Mutations in a VacJ minibinder

The target is VacJ from Burkholderiales.

Target sequence: MSDFPRFTINRHLIVLLPKQPVLDWIMRVDPMPPAGLTLEELRQEQDAFLVSDASLEGIEDAERWVHRRWKMFFELFVGNWYTDESWWPKNRTLKMFKEWFDVQYHSMVWDLAATVPIEHEDWE

Starting binder sequence: GKEEEIKMNKAILAMSEAMIKYIRKNIRELRREFVEAVDDAMDEIGGFSEEEKKKTLKQAHKEFNAAARRAVVYLIVMASRAKKMIEELEQ

Predicted structure:
Amino acid sequence: MSDFPRFTINRHLIVLLPKQPVLDWIMRVDPMPPAGLTLEELRQEQDAFLVSDASLEGIEDAERWVHRRWKMFFELFVGNWYTDESWWPKNRTLKMFKEWFDVQYHSMVWDLAATVPIEHEDWE
Amino acid sequence: GKEEEIKMNKAILAMSEAMIKYIRKNIRELRREFVEAVDDAMDEIGGFSEEEKKKTLKQAHKEFNAAARRAVVYLIVMASRAKKMIEELEQ
Repeated sequence: MSDFPRFTINRHLIVLLPKQPVLDWIMRVDPMPPAGLTLEELRQEQDAFLVSDASLEGIEDAERWVHRRWKMFFELFVGNWYTDESWWPKNRTLKMFKEWFDVQYHSMVWDLAATVPIEHEDWE
Repeated sequence: GKEEEIKMNKAILAMSEAMIKYIRKNIRELRREFVEAVDDAMDEIGGFSEEEKKKTLKQAHKEFNAAARRAVVYLIVMASRAKKMIEELEQ
């Protein structure tokens, strides 16, 4: 009873999972890429995004929400690999975004460290 | 020999996994320390406006994030390869 988690938070969780075109891009643009990198290994360590629980009503809605913001997500992802924009894929489109990424969605997020305040790191 | 190769790969696995865990546990502190070092360096050099410092610190965050991403992925590959080699040699 004393160890029972007491609440979830008012957030849903989204993760962008890279598909094969992302791996191909990394291996193509980087002169010294991690030799033998597999898609499975690439998918192991990805950013997680908290969104308002008022915004999303399931995986299809999460996909639409992300796709409406595809340009920001694409730039965030590739910039989190290489800051040199000349290395970024050219002529980016929504169609390309859908080919490069899967959207993972989780609607029940538990804060098991609720007594420790969430901090927002400001990097402006 | 085979036993020496197993021992070498176990050492690689231990170092790779330890570094991954260290980076994951300390990423916020490491990023903060790096950005503070850039800020201190700009003050020592002098001649930067507040706007220029803000822009440079924002760029430093981006540079750190990209470098950390690549480092973790490289270490994951090293660990995975070492683990696979140990399994093959111990069969």

All structures and binding outcomes here come from a structure prediction model and are not measurements.

1. R70A/V72I is predicted to weaken binding greatly relative to the starting binder, which remains the template. Binder R70 hydrogen-bonds to the backbone of target W81 and lies against W81 and Y82, whereas alanine keeps no lasting contact. Isoleucine at 72 touches target E45 just as valine does, so the missing arginine is the likelier cause.

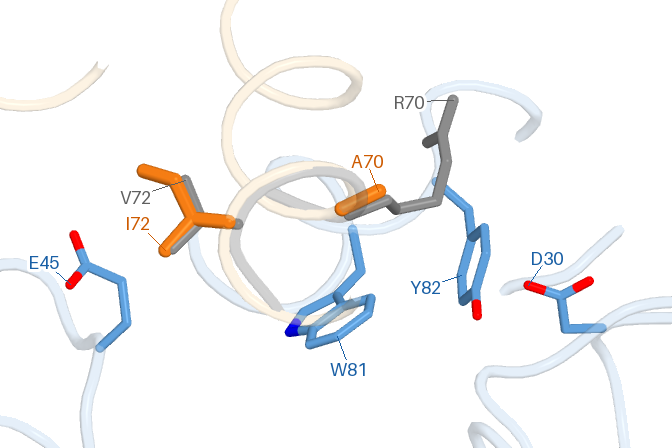
R70A/V72I beside target D30, E45, W81 and Y82, with old side chains in gray, new ones in orange and target residues in blue. In every panel, a dashed line is a polar contact in that particular model; only those that persist from model to model count as bonds in the text.

2. With K54R/K62T/R69Y/V73Y, the modelled interaction gets much weaker, and the template stays. Binder R69 forms a salt bridge with target D47 and a hydrogen bond to the E45 backbone, and tyrosine loses both. T62 gives up target W123, while position 54 still only grazes target E124. Both tyrosines hydrogen-bond to target Q46, but their new contacts apparently cannot cover the losses.

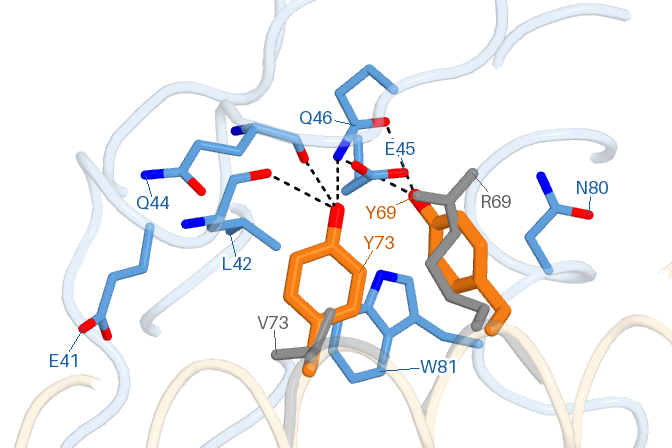
V73Y and R69Y with target L42, Q44, E45, Q46, N80 and W81.

3. N65I/V77A is predicted to strengthen binding and becomes the template. Binder N65 hardly reaches target N80, whereas isoleucine rests against target W123, a good partner for a nonpolar side chain. At 77, the smaller alanine touches target P34 in place of L37. Binder R31 also gains W123, R32 pairs with target E121, and V73 reaches target L42. Either mutation, or both, could be responsible.

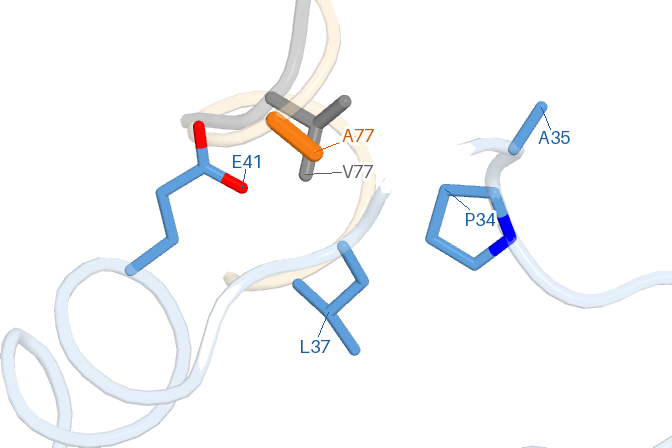
V77A with target P34, A35, L37 and E41.

4. R24H/R69D is predicted to destabilize the complex severely and is discarded. The model cannot place this mutant with confidence, so its contacts are unknown. In the template, binder R24 and R69 form salt bridges with target E45 and D47. Removing both arginines and bringing an aspartate to this acidic loop plausibly replaces attraction with repulsion.

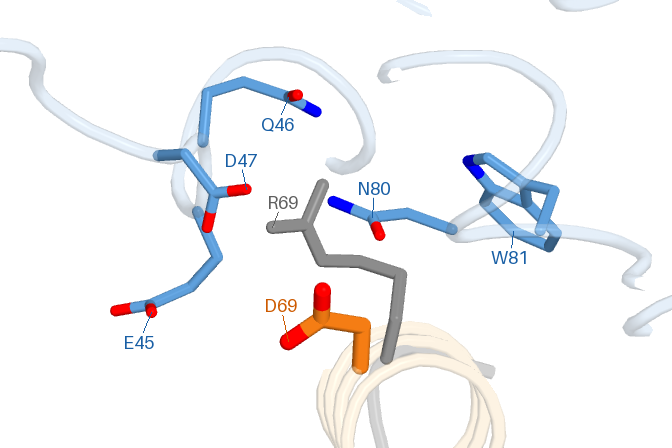
R69D with target E45, Q46, D47, N80 and W81.

5. For R32Y/E63K/V72A/V73I, predicted affinity is lower, and the template is unchanged. Binder Y32 keeps a hydrogen bond to target E121 but cannot form the arginine's salt bridge, and A72 nearly loses touch with target E45. K63 still hydrogen-bonds to target T83, and I73 keeps the valine's contacts while adding E45. The changes at 32 and 72 therefore look more costly, though neither is tested alone.

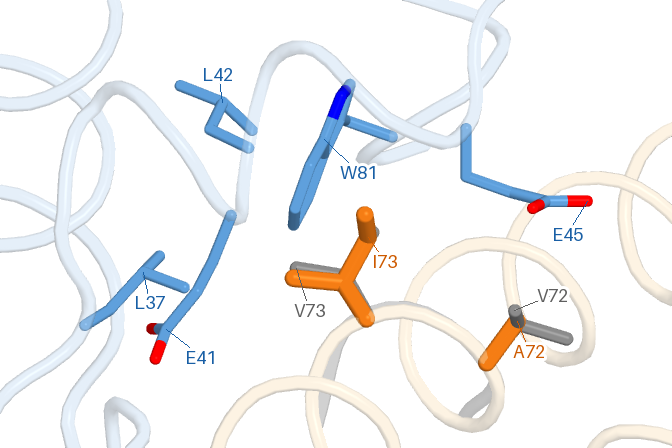
V73I and V72A with target L37, L42, E45 and W81.

6. R28S/R31Q is inferior by the score and is not kept. These arginines on the binder's first helix form salt bridges with target E119 and E121. Serine only brushes E121, glutamine finds no stable partner, and both position 31 and binder I65 lose target W123. The target's acidic tail seems to favor long, positively charged side chains.

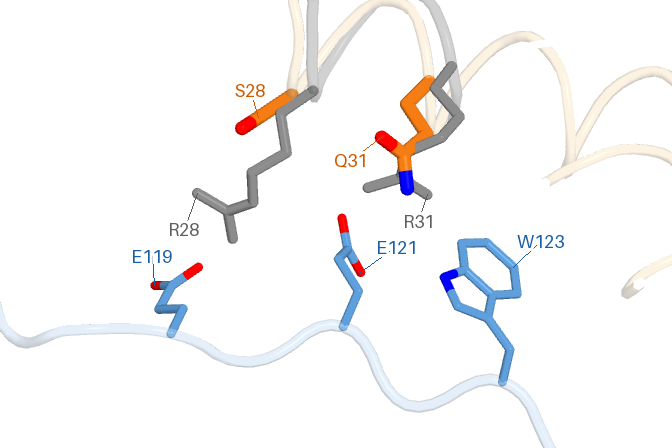
R31Q and R28S with target E119, E121 and W123.

7. E63N/A77N leaves predicted affinity about the same, so the template stays. Binder N63 preserves the hydrogen bond to target T83, suggesting that this contact needs no charge. N77 keeps target P34, touches L37, and hydrogen-bonds to E41 and the A35 backbone. Meanwhile, binder R69 loses its hydrogen bond to the target E45 backbone. Such losses, or the cost of stripping water from asparagine, may cancel the gains.

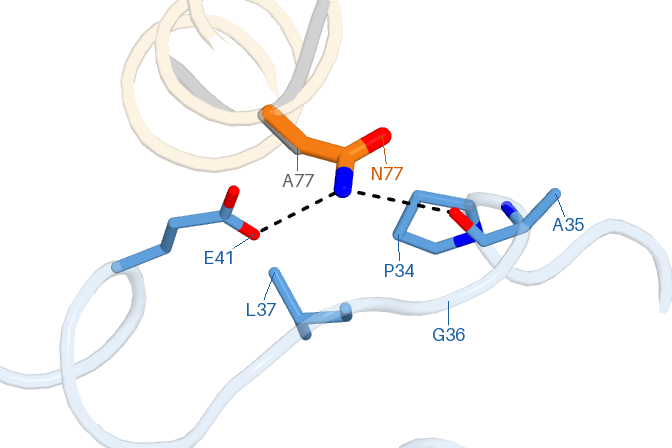
A77N with target P34, A35, L37 and E41.

8. Y74L/S80T is predicted to weaken binding and is dropped. The ring of binder Y74 lies against target P33 and P34, while leucine reaches only P34. Threonine at 80 keeps the serine's hydrogen bond to target E41. Nearby, binder V73 and A77 lose target L42 and P34. Prolines sit well against aromatic faces, so the loss of the ring is a reasonable explanation.

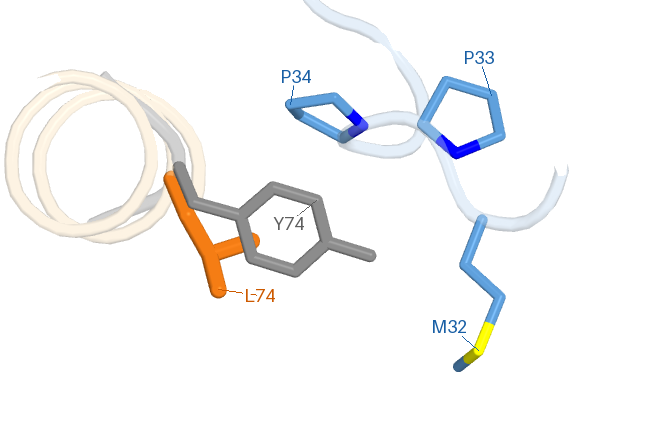
Y74L with target M32, P33 and P34.

9. R24Q/A66Y makes the modelled interaction far weaker, and the template stands. No reliable binding arrangement emerges. In the template, binder A66 sits directly against target W81, where a tyrosine may not fit. Glutamine at 24 also cannot form the salt bridge to target E45, so crowding and lost charge are both candidates.

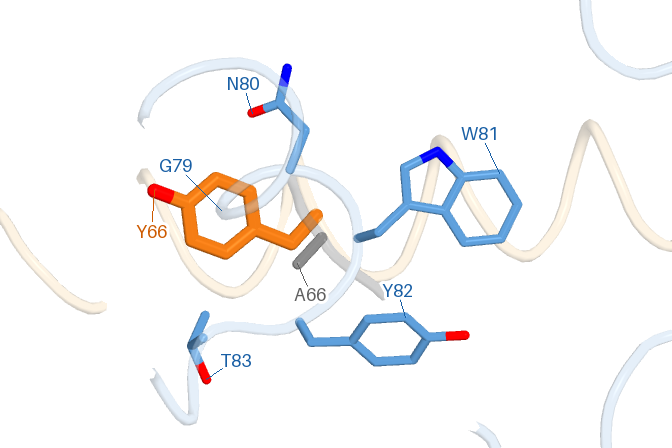
A66Y with target G79, N80, W81, Y82 and T83.

10. E63H/I65R/R69H/I76K is far inferior by the score and is set aside. Binder H69 stays against target N80 and W81 but lacks the arginine's links to D47 and E45. H63 keeps target T83, R65 keeps W123 and hydrogen-bonds to N80, and K76 trades contact with E41 for a salt bridge to E45. Binder A66 and R70 lose target W81 and Y82, respectively. The added charges apparently do not make up for disturbing this central region.

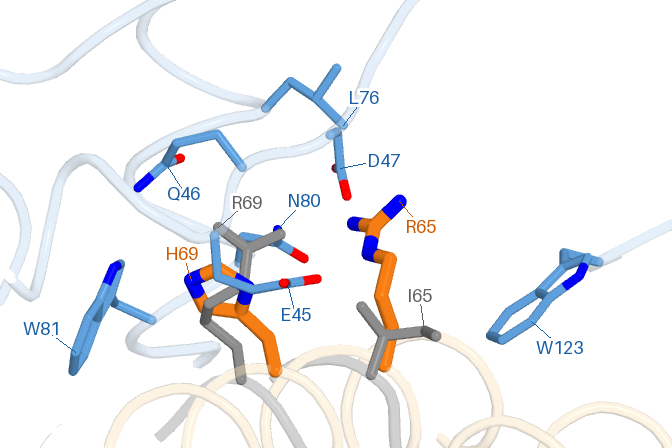
R69H and I65R with target E45, D47, N80, W81 and W123.

11. I65L/V73F has no clear effect on predicted binding, and the template is retained. Leucine at binder position 65 meets target W123 as isoleucine does. F73 keeps target L37, L42 and W81 and adds E45, but binder R69 loses E45 and A66 loses W81. Position 73 seems to have room for a ring, with no evident net benefit.

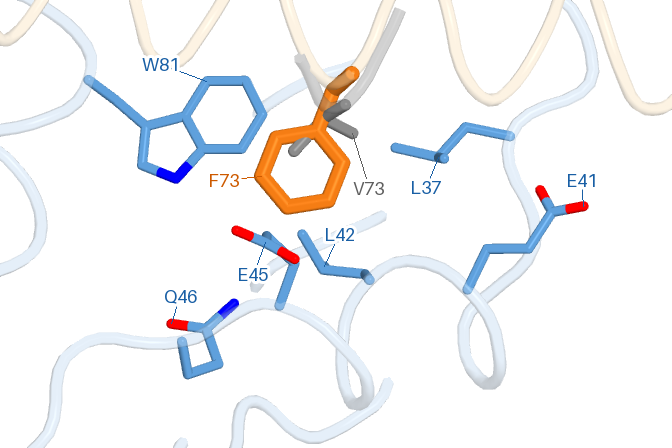
V73F with target L37, L42, E45 and W81.

12. Predicted affinity is much lower for R28H/R69V, which is not carried forward. Binder H28 loses the salt bridge to target E119 and makes no lasting contact. V69 touches only target W81, giving up E45, D47 and N80, and contacts at binder A66, V73 and A77 also drop away. Contact with the tryptophan alone appears to be too little for position 69.

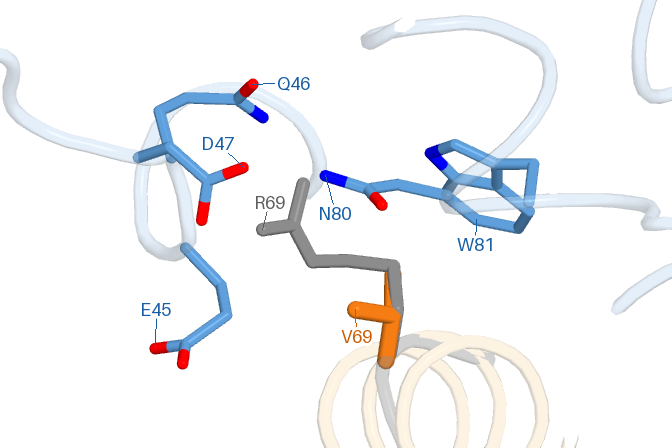
R69V with target E45, D47, N80 and W81.

13. K54H/A66R is predicted to destabilize the complex greatly, so the template stays. The model finds no dependable placement for the binder. In the template, binder K54 only skims target E124, which makes the replacement of A66 beside target W81 the stronger suspect. Tyrosine and arginine differ in chemistry but are both large, pointing to a lack of space at 66.

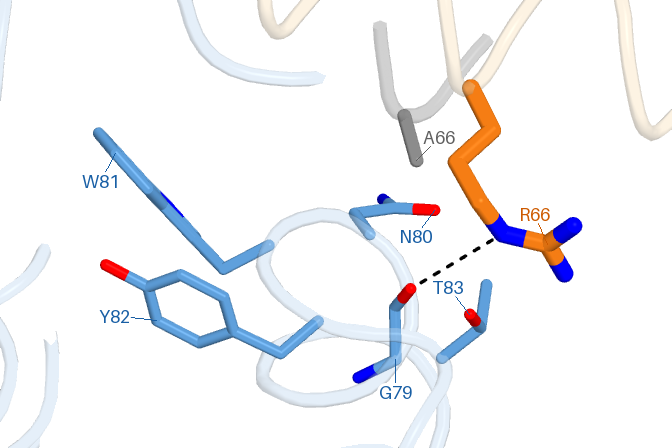
A66R with target G79, N80, W81, Y82 and T83.

14. With I27R/Y74F, the modelled interaction gets stronger, and this mutant becomes the template. Binder I27 has no stable contact, whereas arginine forms a salt bridge with target E45. F74 keeps the ring without its hydroxyl and touches target D30, P34 and W81 in place of the P33 and P34 pair. Binder R24 gains a hydrogen bond to the target Q44 backbone, although R69 loses E45. The added charge and the more hydrophobic ring may both contribute.

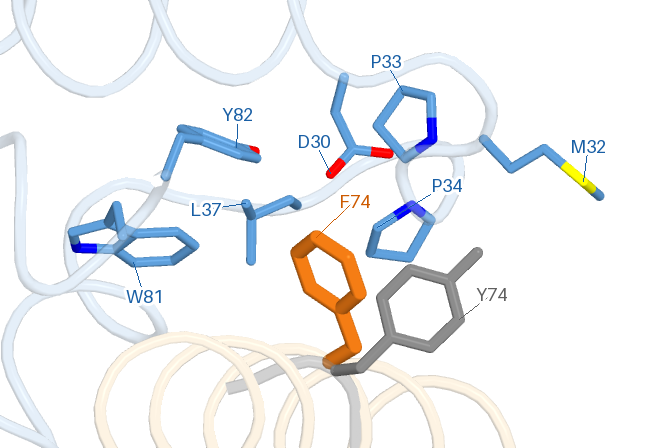
Y74F with target D30, P33, P34 and W81.

15. R70K/I76M is predicted to weaken binding relative to the new template and is discarded. Binder K70 still touches target W81 and forms a salt bridge with D30, but loses Y82 and the hydrogen bond to the W81 backbone. M76 meets target E41 and Q44 as isoleucine does. Position 70 therefore seems to need arginine's flat, hydrogen-bonding guanidinium group as well as its charge.

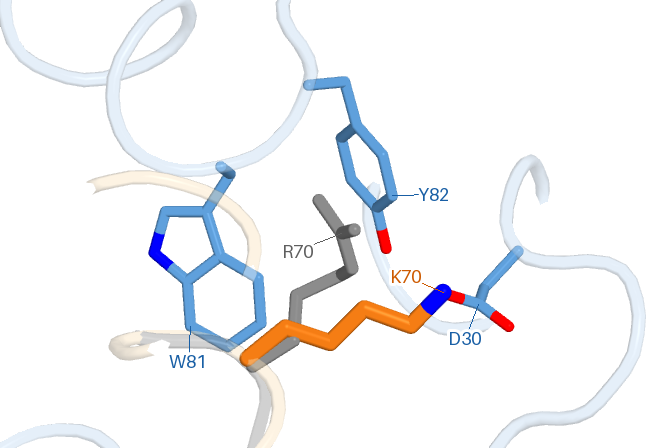
R70K with target D30, W81 and Y82.

16. R27E/R69F is far inferior by the score, leaving the template in place. Glutamate at binder position 27 loses the salt bridge to target E45 and has no regular partner. F69 lies against target E45, Q46, N80 and W81 but cannot pair with D47. Broad contact by a ring apparently does not compensate for making the binder more negative opposite an acidic loop.

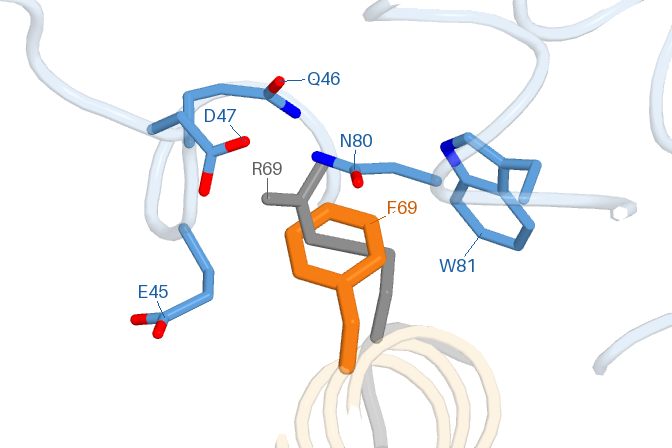
R69F with target E45, Q46, D47, N80 and W81.

17. R70A/V72R is predicted to weaken binding sharply and is not adopted. Its position on the target is too uncertain to read contacts from. Binder R70 is again removed from target W81 and Y82, and an arginine at 72, where valine touches target E45, does not rescue the mutant. The similar result with R70A/V72I points to the shared R70A mutation.

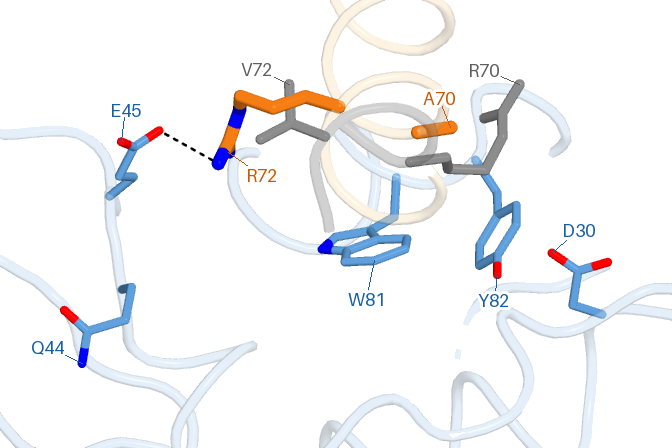
R70A/V72R with target D30, E45, W81 and Y82.

18. A18S/D39K/R69K/S80D is predicted to stabilize the complex and becomes the template. Binder K69 keeps the target D47 salt bridge and W81 contact and restores the hydrogen bond to the E45 backbone. D80 replaces a hydrogen bond to target E41 with a close approach of like charges, which does not explain a gain. Binder R81 reaches the target A35 backbone. Positions 18 and 39 make no lasting contact before or after, though D39K makes the binder more positive, which may suit this acidic target. No single mutation can be credited.

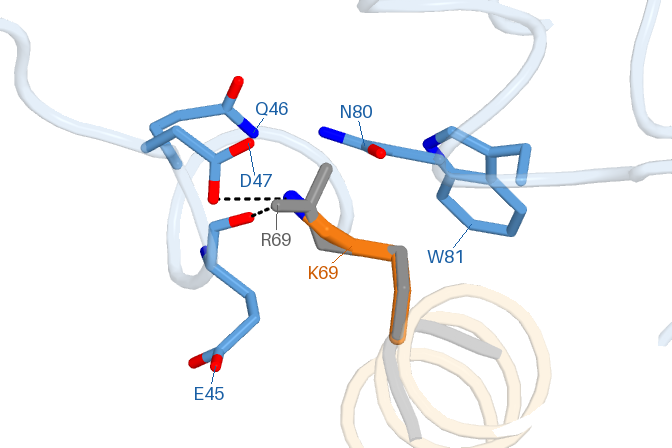
R69K with target E45, D47, N80 and W81.

The best design carries A18S/I27R/D39K/N65I/R69K/Y74F/V77A/S80D. Its predicted affinity is far higher than that of the starting binder, and its interface is modelled with confidence.

Final binder sequence: GKEEEIKMNKAILAMSESMIKYIRKNRRELRREFVEAVKDAMDEIGGFSEEEKKKTLKQAHKEFIAAAKRAVVFLIAMADRAKKMIEELEQ

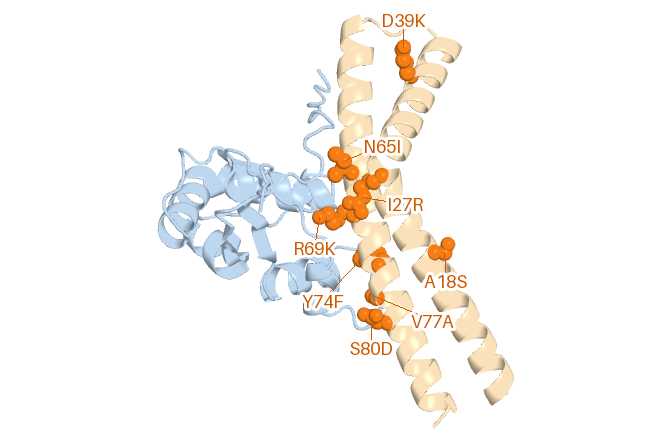
The whole final complex, with the target in pale blue, the binder in pale orange and side chains that differ from the start as orange spheres.

The predictions favor a binder whose second helix fits closely around target W81, with positive side chains reaching the surrounding acidic residues. Because mutations are tested in groups, each positional preference is an inference. At the center, the favored binder residues are a small alanine at 66, lysine or arginine at 69 for target D47, and arginine at 70 for target W81 and Y82. On the first helix, the predictions favor arginines at 24 and 27 for target E45, and at 28, 31 and 32 for target E119 and E121.

Nonpolar binder residues complete the modelled interface: isoleucine or leucine at 65 for target W123, valine or phenylalanine at 73 for target L37 and L42, and phenylalanine at 74 beside the target prolines. Positions 63 and 77 appear more tolerant. The changes to avoid, according to the predictions, are bulk at 66, a neutral or acidic residue at 69, replacement of R70, and loss of the first helix's salt bridges, even when the substitute makes new contacts.